Researcher: The target is a histidine kinase from Roseobacteraceae, possibly just one domain of it: MTISESPSSVGSKMIDWAYVNGLRAGIGQDSFNEIVQVFFDETEDTLKRLEDAHRPIDITEELHFLQGSALNMGFVGFSAECRKSHDMSTDNADDMRHTAGLLATYAKSKTLFLSALSETGLR

The starting design is a 63-residue minibinder: QRISKMKILFLKKAIMFEAGLNEKEIEELWKEYEKTFEEFLKENFETIMKLAEEFVKEWLKQQ

In silico complex, binder last:
Amino acid sequence: MTISESPSSVGSKMIDWAYVNGLRAGIGQDSFNEIVQVFFDETEDTLKRLEDAHRPIDITEELHFLQGSALNMGFVGFSAECRKSHDMSTDNADDMRHTAGLLATYAKSKTLFLSALSETGLR
Amino acid sequence: QRISKMKILFLKKAIMFEAGLNEKEIEELWKEYEKTFEEFLKENFETIMKLAEEFVKEWLKQQ
């Protein structure tokens, strides 16, 4: 199945499945699984740091990091949220309230991602 | 500047695929050129994304 230009991708899709499926096919299932696990670990660690307002962190750099990692994994909805938060990070007061939205978007994206992968690998 | 472990693994897997290297060979290559690869990743993020996109495009042509 090839859907190269489908308008069904209007709006912020959570996962770019054409990209993800191509990546998995290109590098193999085992390598893909390794990359996915590392992505989850790094992303969740970064989100934890953003949630911890006590720590002196560069919020702008952390959001930029998340944006790039998410895009590389096809998490396009989460990446777009990170980009919006990054662009607004110059307005200090409002950035802290966007962390909950980032966490929620990530959680939805991960759930959709894992559900779809489980179905693809089912017998 | 933090270098993503995911980007490192991504590049290793891409090199293994393109050069036909096994896991031992990529780890030896990486160890020998570690600074060079890390500098490459910091300065060539767009290139890493382009490599991933090229893998996808090539795979789609084969389907």

Where does it sit?

Modeller: On a helical surface where the target's Leu23, Ile27, Ile35, Val38, Phe39 and Phe65 lie among polar residues such as Glu34, Glu42, His64 and Asn72. Every structure and binding effect here is computed; none is measured. Swaps are always in the binder, and the residues they touch are the target's.

Researcher: The first round pairs Leu9→Asn with Ala52→Lys. Leu9, in helix 1, rests on Glu34, Ile35 and Val38; Ala52, in helix 3, has no lasting contact. True or false: the variant binds less tightly than the start.

Modeller: True, as predicted, so the start remains the working design. No reliable pose emerges. Asparagine may suit that greasy patch poorly, but either swap could be responsible.

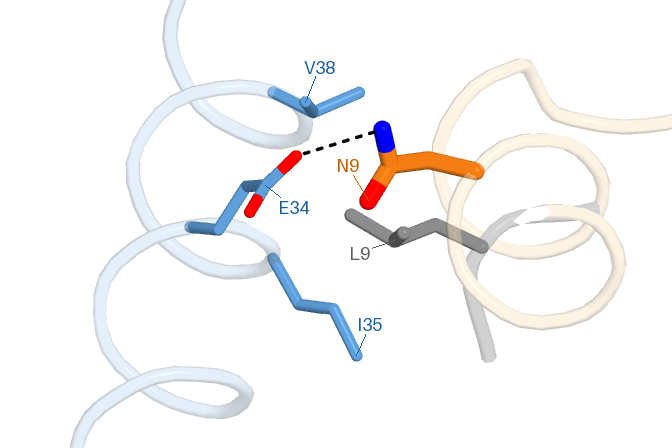
Leu9→Asn beside Glu34, Ile35 and Val38, with the old side chain gray, the new one orange and target residues blue. The close-ups each come from a single predicted structure, whose polar contacts are dashed; the description keeps to bonds found in a majority of the models.

Researcher: Next are Arg2→Phe and Lys13→Gln. Arg2, in the opening loop, hydrogen-bonds to Thr46, salt-bridges Glu62 and lies against Phe65, near the like-charged Arg49. Lys13, in helix 1, touches Ser31 and Ile35 and pairs with Glu34. Which way does affinity shift?

Modeller: Downward, in the prediction, with no dependable pose. Both swaps remove a positive charge facing a glutamate, which may explain it.

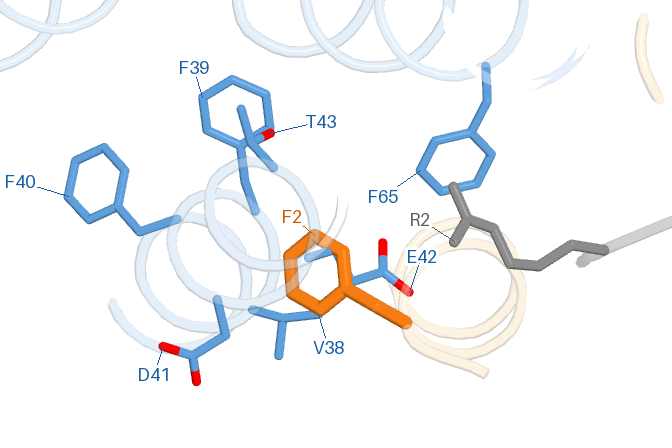
Arg2→Phe, laid onto the earlier pose, near Glu42 and Phe65.

Researcher: Lys7 in helix 1 and Met49 in helix 3 each only graze Asn72. What would you anticipate from Lys7→Gln with Met49→Phe?

Modeller: A large predicted improvement, making this the working design. Gln7 stays marginal, while Phe49 settles against Gly22, Leu23 and Ile27. The binder's Phe10 and Ile48 also reach Asn72, as its Phe45 lets go. An aromatic ring covering that nonpolar patch is the likelier cause, though both swaps arrive together.

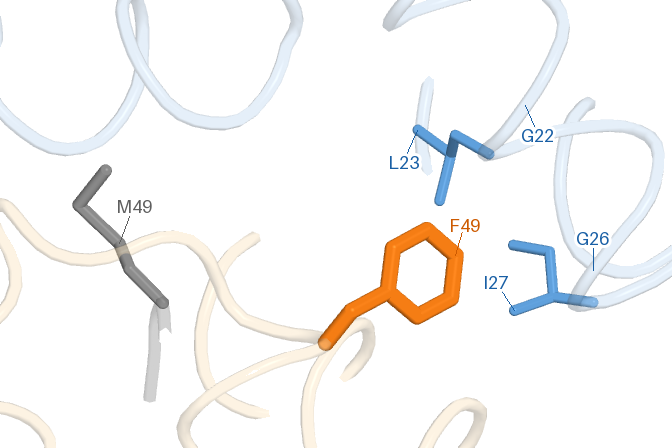
Met49→Phe by Gly22, Leu23, Gly26 and Ile27, with the old binder laid onto the new pose.

Researcher: Phe10, in helix 1, touches Leu23, Ile35 and Asn72. Is binding gained or reduced with Phe10→Met?

Modeller: Neither; predicted binding is about the same, and the swap is not kept. Methionine meets the same partners, suggesting that a ring is optional here.

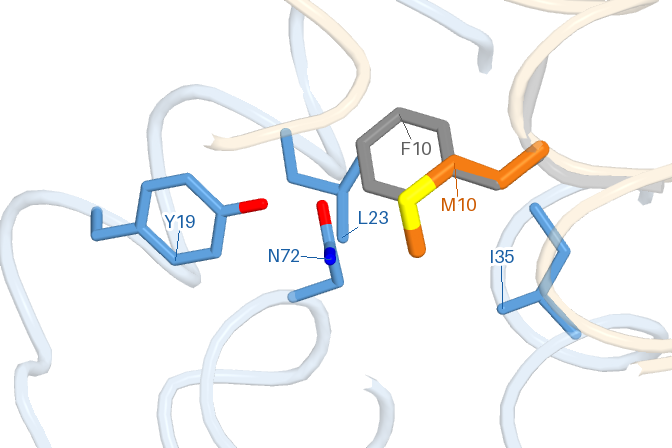
Phe10→Met among Tyr19, Leu23, Ile35 and Asn72.

Researcher: Phe10→Met returns with Lys24→Glu, Ile48→Val and Val56→Ala. Ile48, in helix 3, touches Asn72 and makes a backbone hydrogen bond with it. Lys24 in helix 2 and Val56 in helix 3 lack steady contacts. True or false: this binds less tightly than the working design.

Modeller: False; it is predicted to bind more tightly, and all four carry forward. The contacts at these positions are unchanged and don't explain the gain. Met10 alone was neutral, so the other swaps or the combination presumably matter.

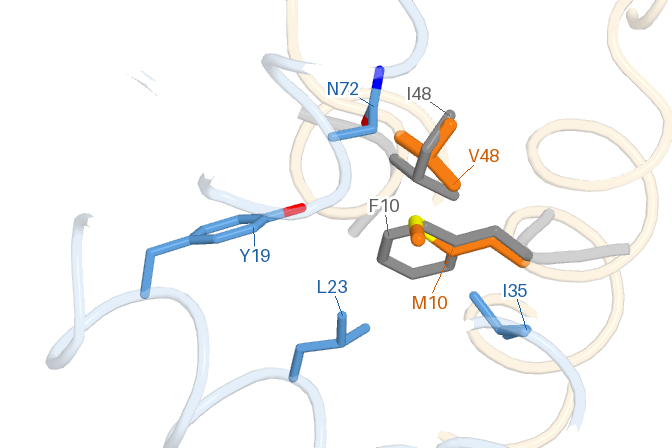
Phe10→Met and Ile48→Val near Tyr19, Leu23, Ile35 and Asn72.

Researcher: Lys5, in helix 1, leans on Glu42 and makes a backbone hydrogen bond with it. Asn44, in the loop before helix 3, touches His64 and bonds to its backbone. Predict the direction for Lys5→Arg with Asn44→Leu.

Modeller: Expected affinity drops sharply. Arg5 adds a salt bridge to Glu42, but Leu44 loses His64 and the pose shifts. Leucine's side chain cannot hydrogen-bond, so a lost anchor may outweigh the new charge pair.

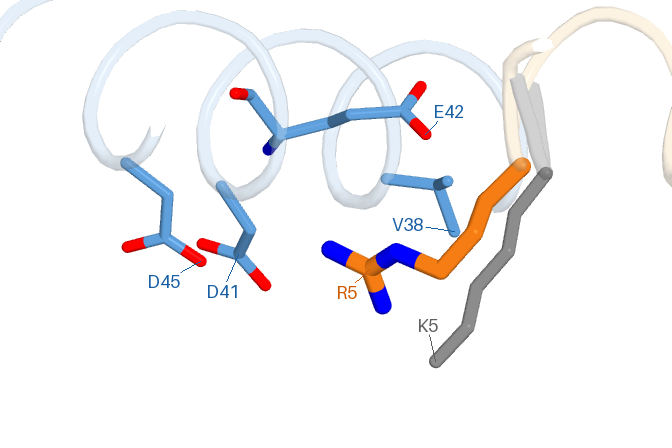
Lys5→Arg near Val38, Asp41, Glu42 and Asp45.

Researcher: Phe49 now rests on Leu23 and Ile27. What do you anticipate from Phe49→Met alone?

Modeller: A large computed decline. Methionine makes no steady contact, and the binder's distant Ser4 loses its bond to Glu42. This reversal isolates the phenylalanine, whose broad, rigid ring probably helps seat the whole binder.

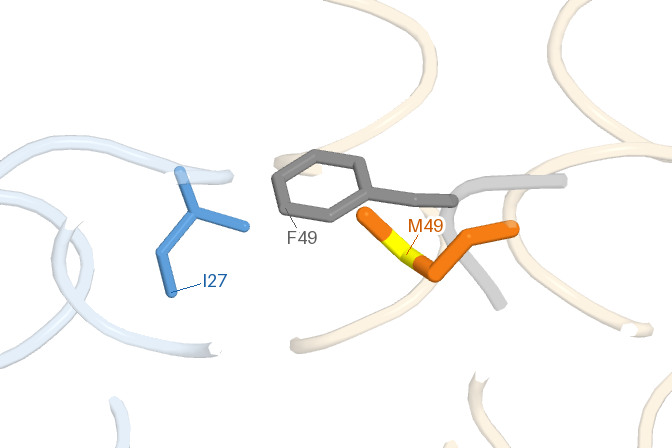
Phe49→Met beside Ile27, with the old binder laid onto the new pose.

Researcher: Two loop residues change, Ser4→Arg and Thr47→Ile. Ser4 hydrogen-bonds to Glu42 and touches Phe65, while Thr47 lies against Tyr19. Is binding gained or reduced?

Modeller: Greatly reduced, by prediction. Arg4 keeps Phe65 but forms no bond to Glu42, despite the opposite charge, and Ile47 leaves Tyr19. Extra bulk at either position could be the trouble.

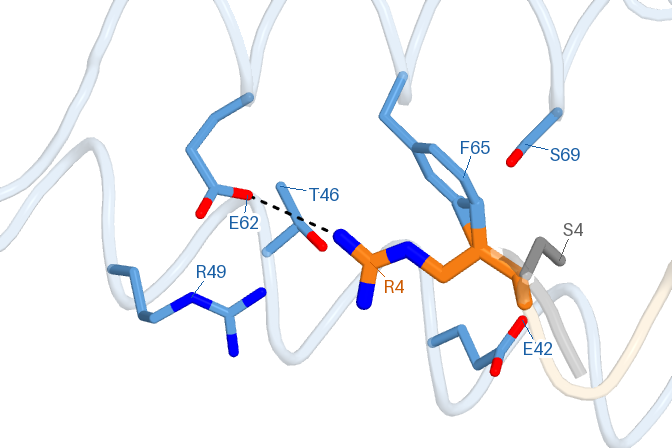
Ser4→Arg near Glu42, Arg49, Glu62 and Phe65.

Researcher: This round combines Lys13→Gln, Ala14→Pro, Phe17→Asn and Asn44→Thr. Along helix 1, Lys13 touches Ile27 and Ser31, Ala14 brushes Ile27 and Phe17 covers Gly26; Asn44 holds His64. True or false: binding weakens.

Modeller: True, and by a wide predicted margin, with no trustworthy pose. Proline lacks the backbone hydrogen a helix needs, making it one suspect among the four.

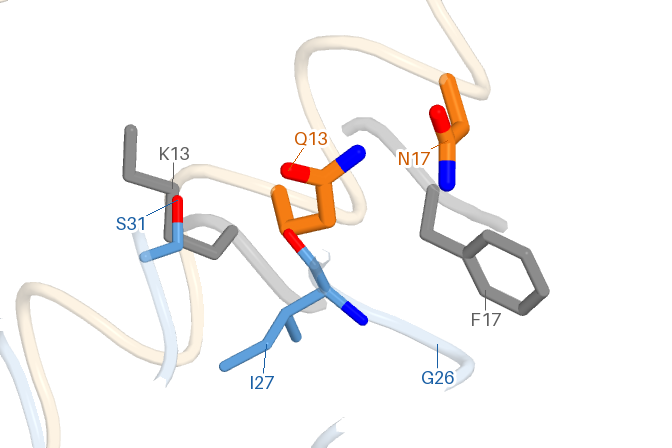
Lys13→Gln and Phe17→Asn near Gly26, Ile27 and Ser31.

Researcher: Arg2 currently engages Thr46, Glu62 and Phe65, and makes a backbone hydrogen bond with Glu61. Which way does Arg2→Asn move affinity?

Modeller: Downward, the model says. Only the Phe65 contact survives. Asparagine is short and neutral, so arginine's reach and charge appear to count, even beside the target's Arg49.

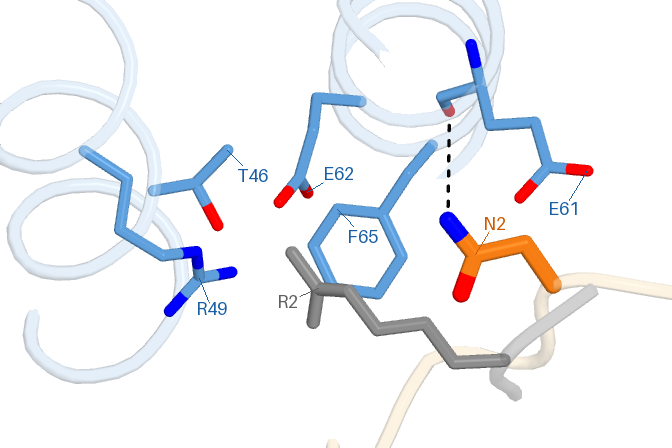
Arg2→Asn among Thr46, Arg49, Glu61, Glu62 and Phe65.

Researcher: Met6, in helix 1, nestles among Ile35, Val38, Phe39 and Ser69, with a backbone bond to Glu42. Val48 holds Asn72. What do you expect from Met6→Leu with Val48→Ile?

Modeller: A steep predicted decline. Leu6 trades Val38 for Met73, Ile48 keeps its contacts, and the binder's Ser4 loses its bond to Glu42. Branched leucine may fit less comfortably than flexible methionine, though neither swap is isolated.

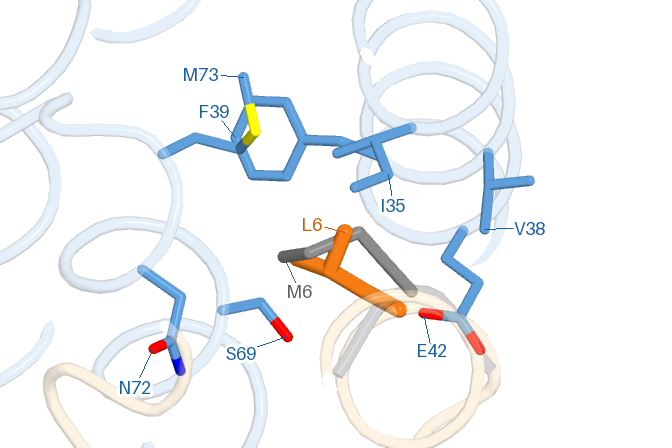
Met6→Leu among Ile35, Val38, Phe39, Ser69 and Met73.

Researcher: Thr47 sits against Tyr19. Is binding gained or reduced with Thr47→Ser?

Modeller: Gained, in the prediction, and Ser47 joins the working design. It only skims Tyr19 and Asn72, but the binder's Phe45 gains a backbone hydrogen bond with Asn72 and its Glu46 meets Leu71. Dropping a methyl group plausibly lets the loop settle closer.

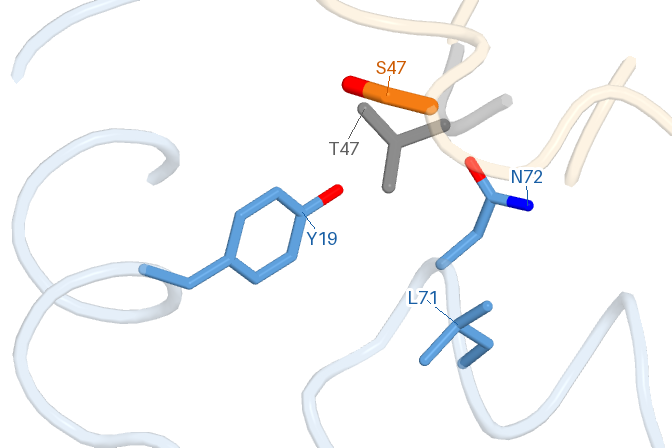
Thr47→Ser near Tyr19, Leu71 and Asn72.

Researcher: Now come Arg2→Phe, Met6→Val, Phe17→Ile and Phe45→Tyr. Arg2 pairs with Glu62, Met6 occupies its pocket, Phe17 covers Gly26 and Ile27, and Phe45 bonds to Asn72. True or false: the variant binds less tightly.

Modeller: True; modelled binding is much weaker. Tyr45 adds contact with His64 and Gly68, and Ile17 keeps Ile27. However, Phe2 cannot make the salt bridge, and Val6 loses Ile35, Ser69 and the Glu42 bond. Those losses probably dominate.

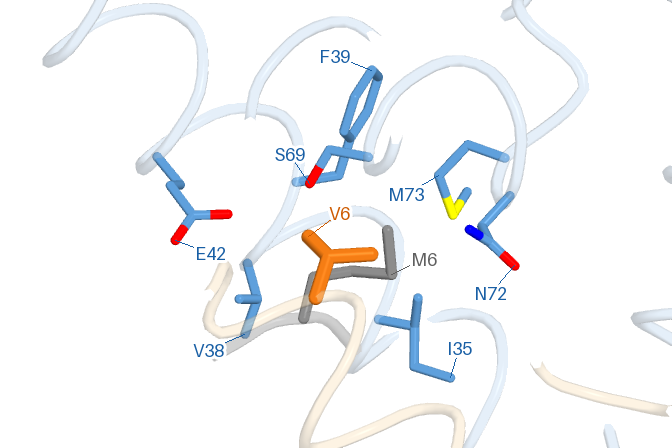
Met6→Val among Ile35, Val38, Phe39, Glu42 and Met73.

Researcher: Met6→Leu and Val48→Ile reappear with Asn44→Asp and Phe49→Gln. Beforehand, Met6 touches Ile35, Phe39 and Ser69, Val48 holds Asn72, Asn44 bonds to His64, and Phe49 spans Leu23, Gly26 and Ile27. Which direction?

Modeller: Predicted affinity falls. Leu6 adds Met73, but Asp44 loses His64, Ile48 scarcely reaches Asn72 and Gln49 retains only Leu23. Several anchors seem to loosen together.

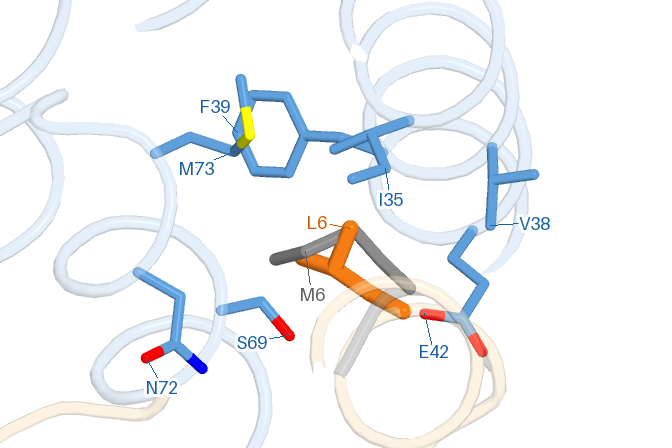
Met6→Leu near Ile35, Phe39, Ser69 and Met73.

Researcher: Ser4 and Lys5 both hydrogen-bond with Glu42. What would you anticipate from Ser4→Asp with Lys5→Met?

Modeller: A severe computed decline, without a credible pose. Adding a negative charge and removing a positive one beside Glu42 may well cause repulsion.

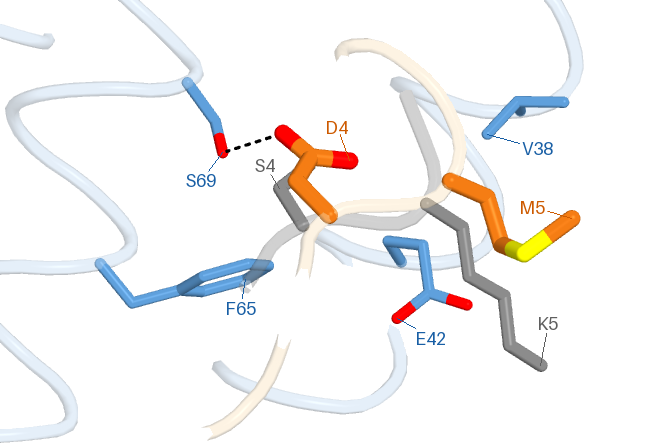
Ser4→Asp and Lys5→Met near Val38, Glu42, Phe65 and Ser69.

Researcher: Ser4 engages Glu42 and Phe65, while Ser47 lightly meets Tyr19 and Asn72. Is binding gained or reduced with Ser4→His and Ser47→Tyr?

Modeller: Much reduced, as modelled. His4 keeps only Phe65, and Tyr47 just brushes Asn72. This again hints that one or both positions need a small residue.

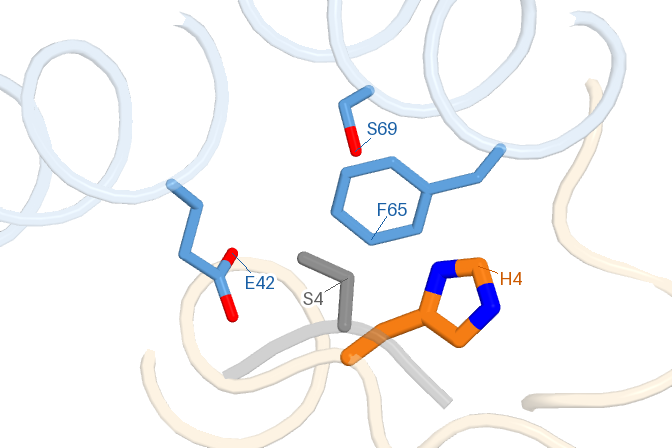
Ser4→His beside Glu42, Phe65 and Ser69.

Researcher: Lys13 touches Ile27, Ser31 and Ile35 and pairs with Glu34; Val48 holds Asn72. True or false: Lys13→Arg with Val48→Met binds less tightly.

Modeller: True, far less tightly by prediction. Arg13 preserves lysine's contacts, whereas Met48 loses the backbone bond to Asn72, and the binder's Glu46 and Phe49 slip off Leu71 and Ile27 respectively. That suggests position 48, without proving it.

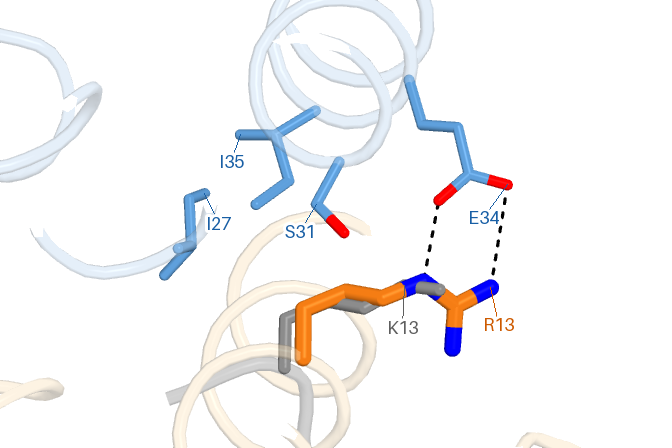
Lys13→Arg among Ile27, Ser31, Glu34 and Ile35.

Researcher: In helix 1, Phe17 lies over Gly26 and Ile27, and Glu18 has no stable partner. Predict the shift for Phe17→Ala with Glu18→Tyr.

Modeller: Upward; predicted affinity rises, and both swaps enter the working design. Ala17 hardly touches the target and Tyr18 makes no steady contact, so the contacts leave this gain unexplained.

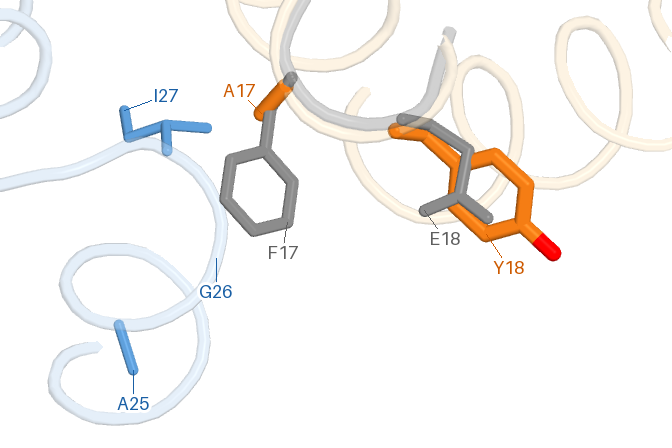
Phe17→Ala and Glu18→Tyr near Ala25, Gly26 and Ile27.

Researcher: Consider Ser4→Lys, Gln7→Met, Lys13→Met and Glu46→His. Ser4 bonds to Glu42, Gln7 skims Gly68, Ser69 and Asn72, Lys13 pairs with Glu34, and Glu46 rests on Leu71. What do you anticipate?

Modeller: A large predicted decline. Met7 meets Gly68 and His46 keeps Leu71, but Met13 forfeits the salt bridge. Lys4 loses the hydrogen bond and approaches the target's positive Arg49. These polar changes are the likely cost.

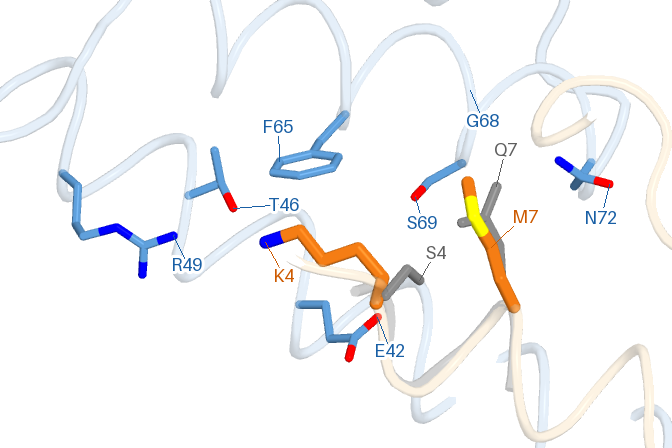
Ser4→Lys and Gln7→Met near Glu42, Arg49, Phe65 and Gly68.

Researcher: Which design comes out best overall?

Modeller: The working design from the Phe17→Ala and Glu18→Tyr round, predicted to bind far better than the start, with a confidently modelled interface. It also carries Gln7, Met10, Glu24, Ser47, Val48, Phe49 and Ala56: QRISKMQILMLKKAIMAYAGLNEEEIEELWKEYEKTFEEFLKENFESVFKLAEEFAKEWLKQQ

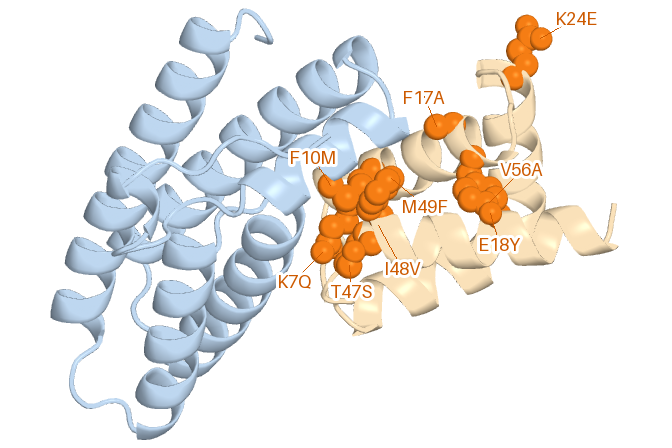
The final complex, with the target pale blue, the binder pale orange and side chains that differ from the start as orange spheres.

Researcher: So what does this target want from a binder?

Modeller: The predictions favor a nonpolar center bordered by polar anchors. Single swaps support an aromatic Phe49 over Leu23, Gly26 and Ile27, a long, positive Arg2 reaching Glu62, and a small Ser47 in the loop. Position 10 accepts phenylalanine or methionine.

Evidence from combined swaps is less certain. It favors flexible Met6 among Ile35, Val38 and Phe39, hydrophobic Leu9 against Ile35, and compact Val48 at Asn72. Around these, it favors Ser4 bonding to Glu42, Lys13 pairing with Glu34, and Asn44 bonding to His64. The predictions argue against bulk or charge at position 4, large residues at 47, branching at 6, proline within helix 1, and giving up the ring at 49.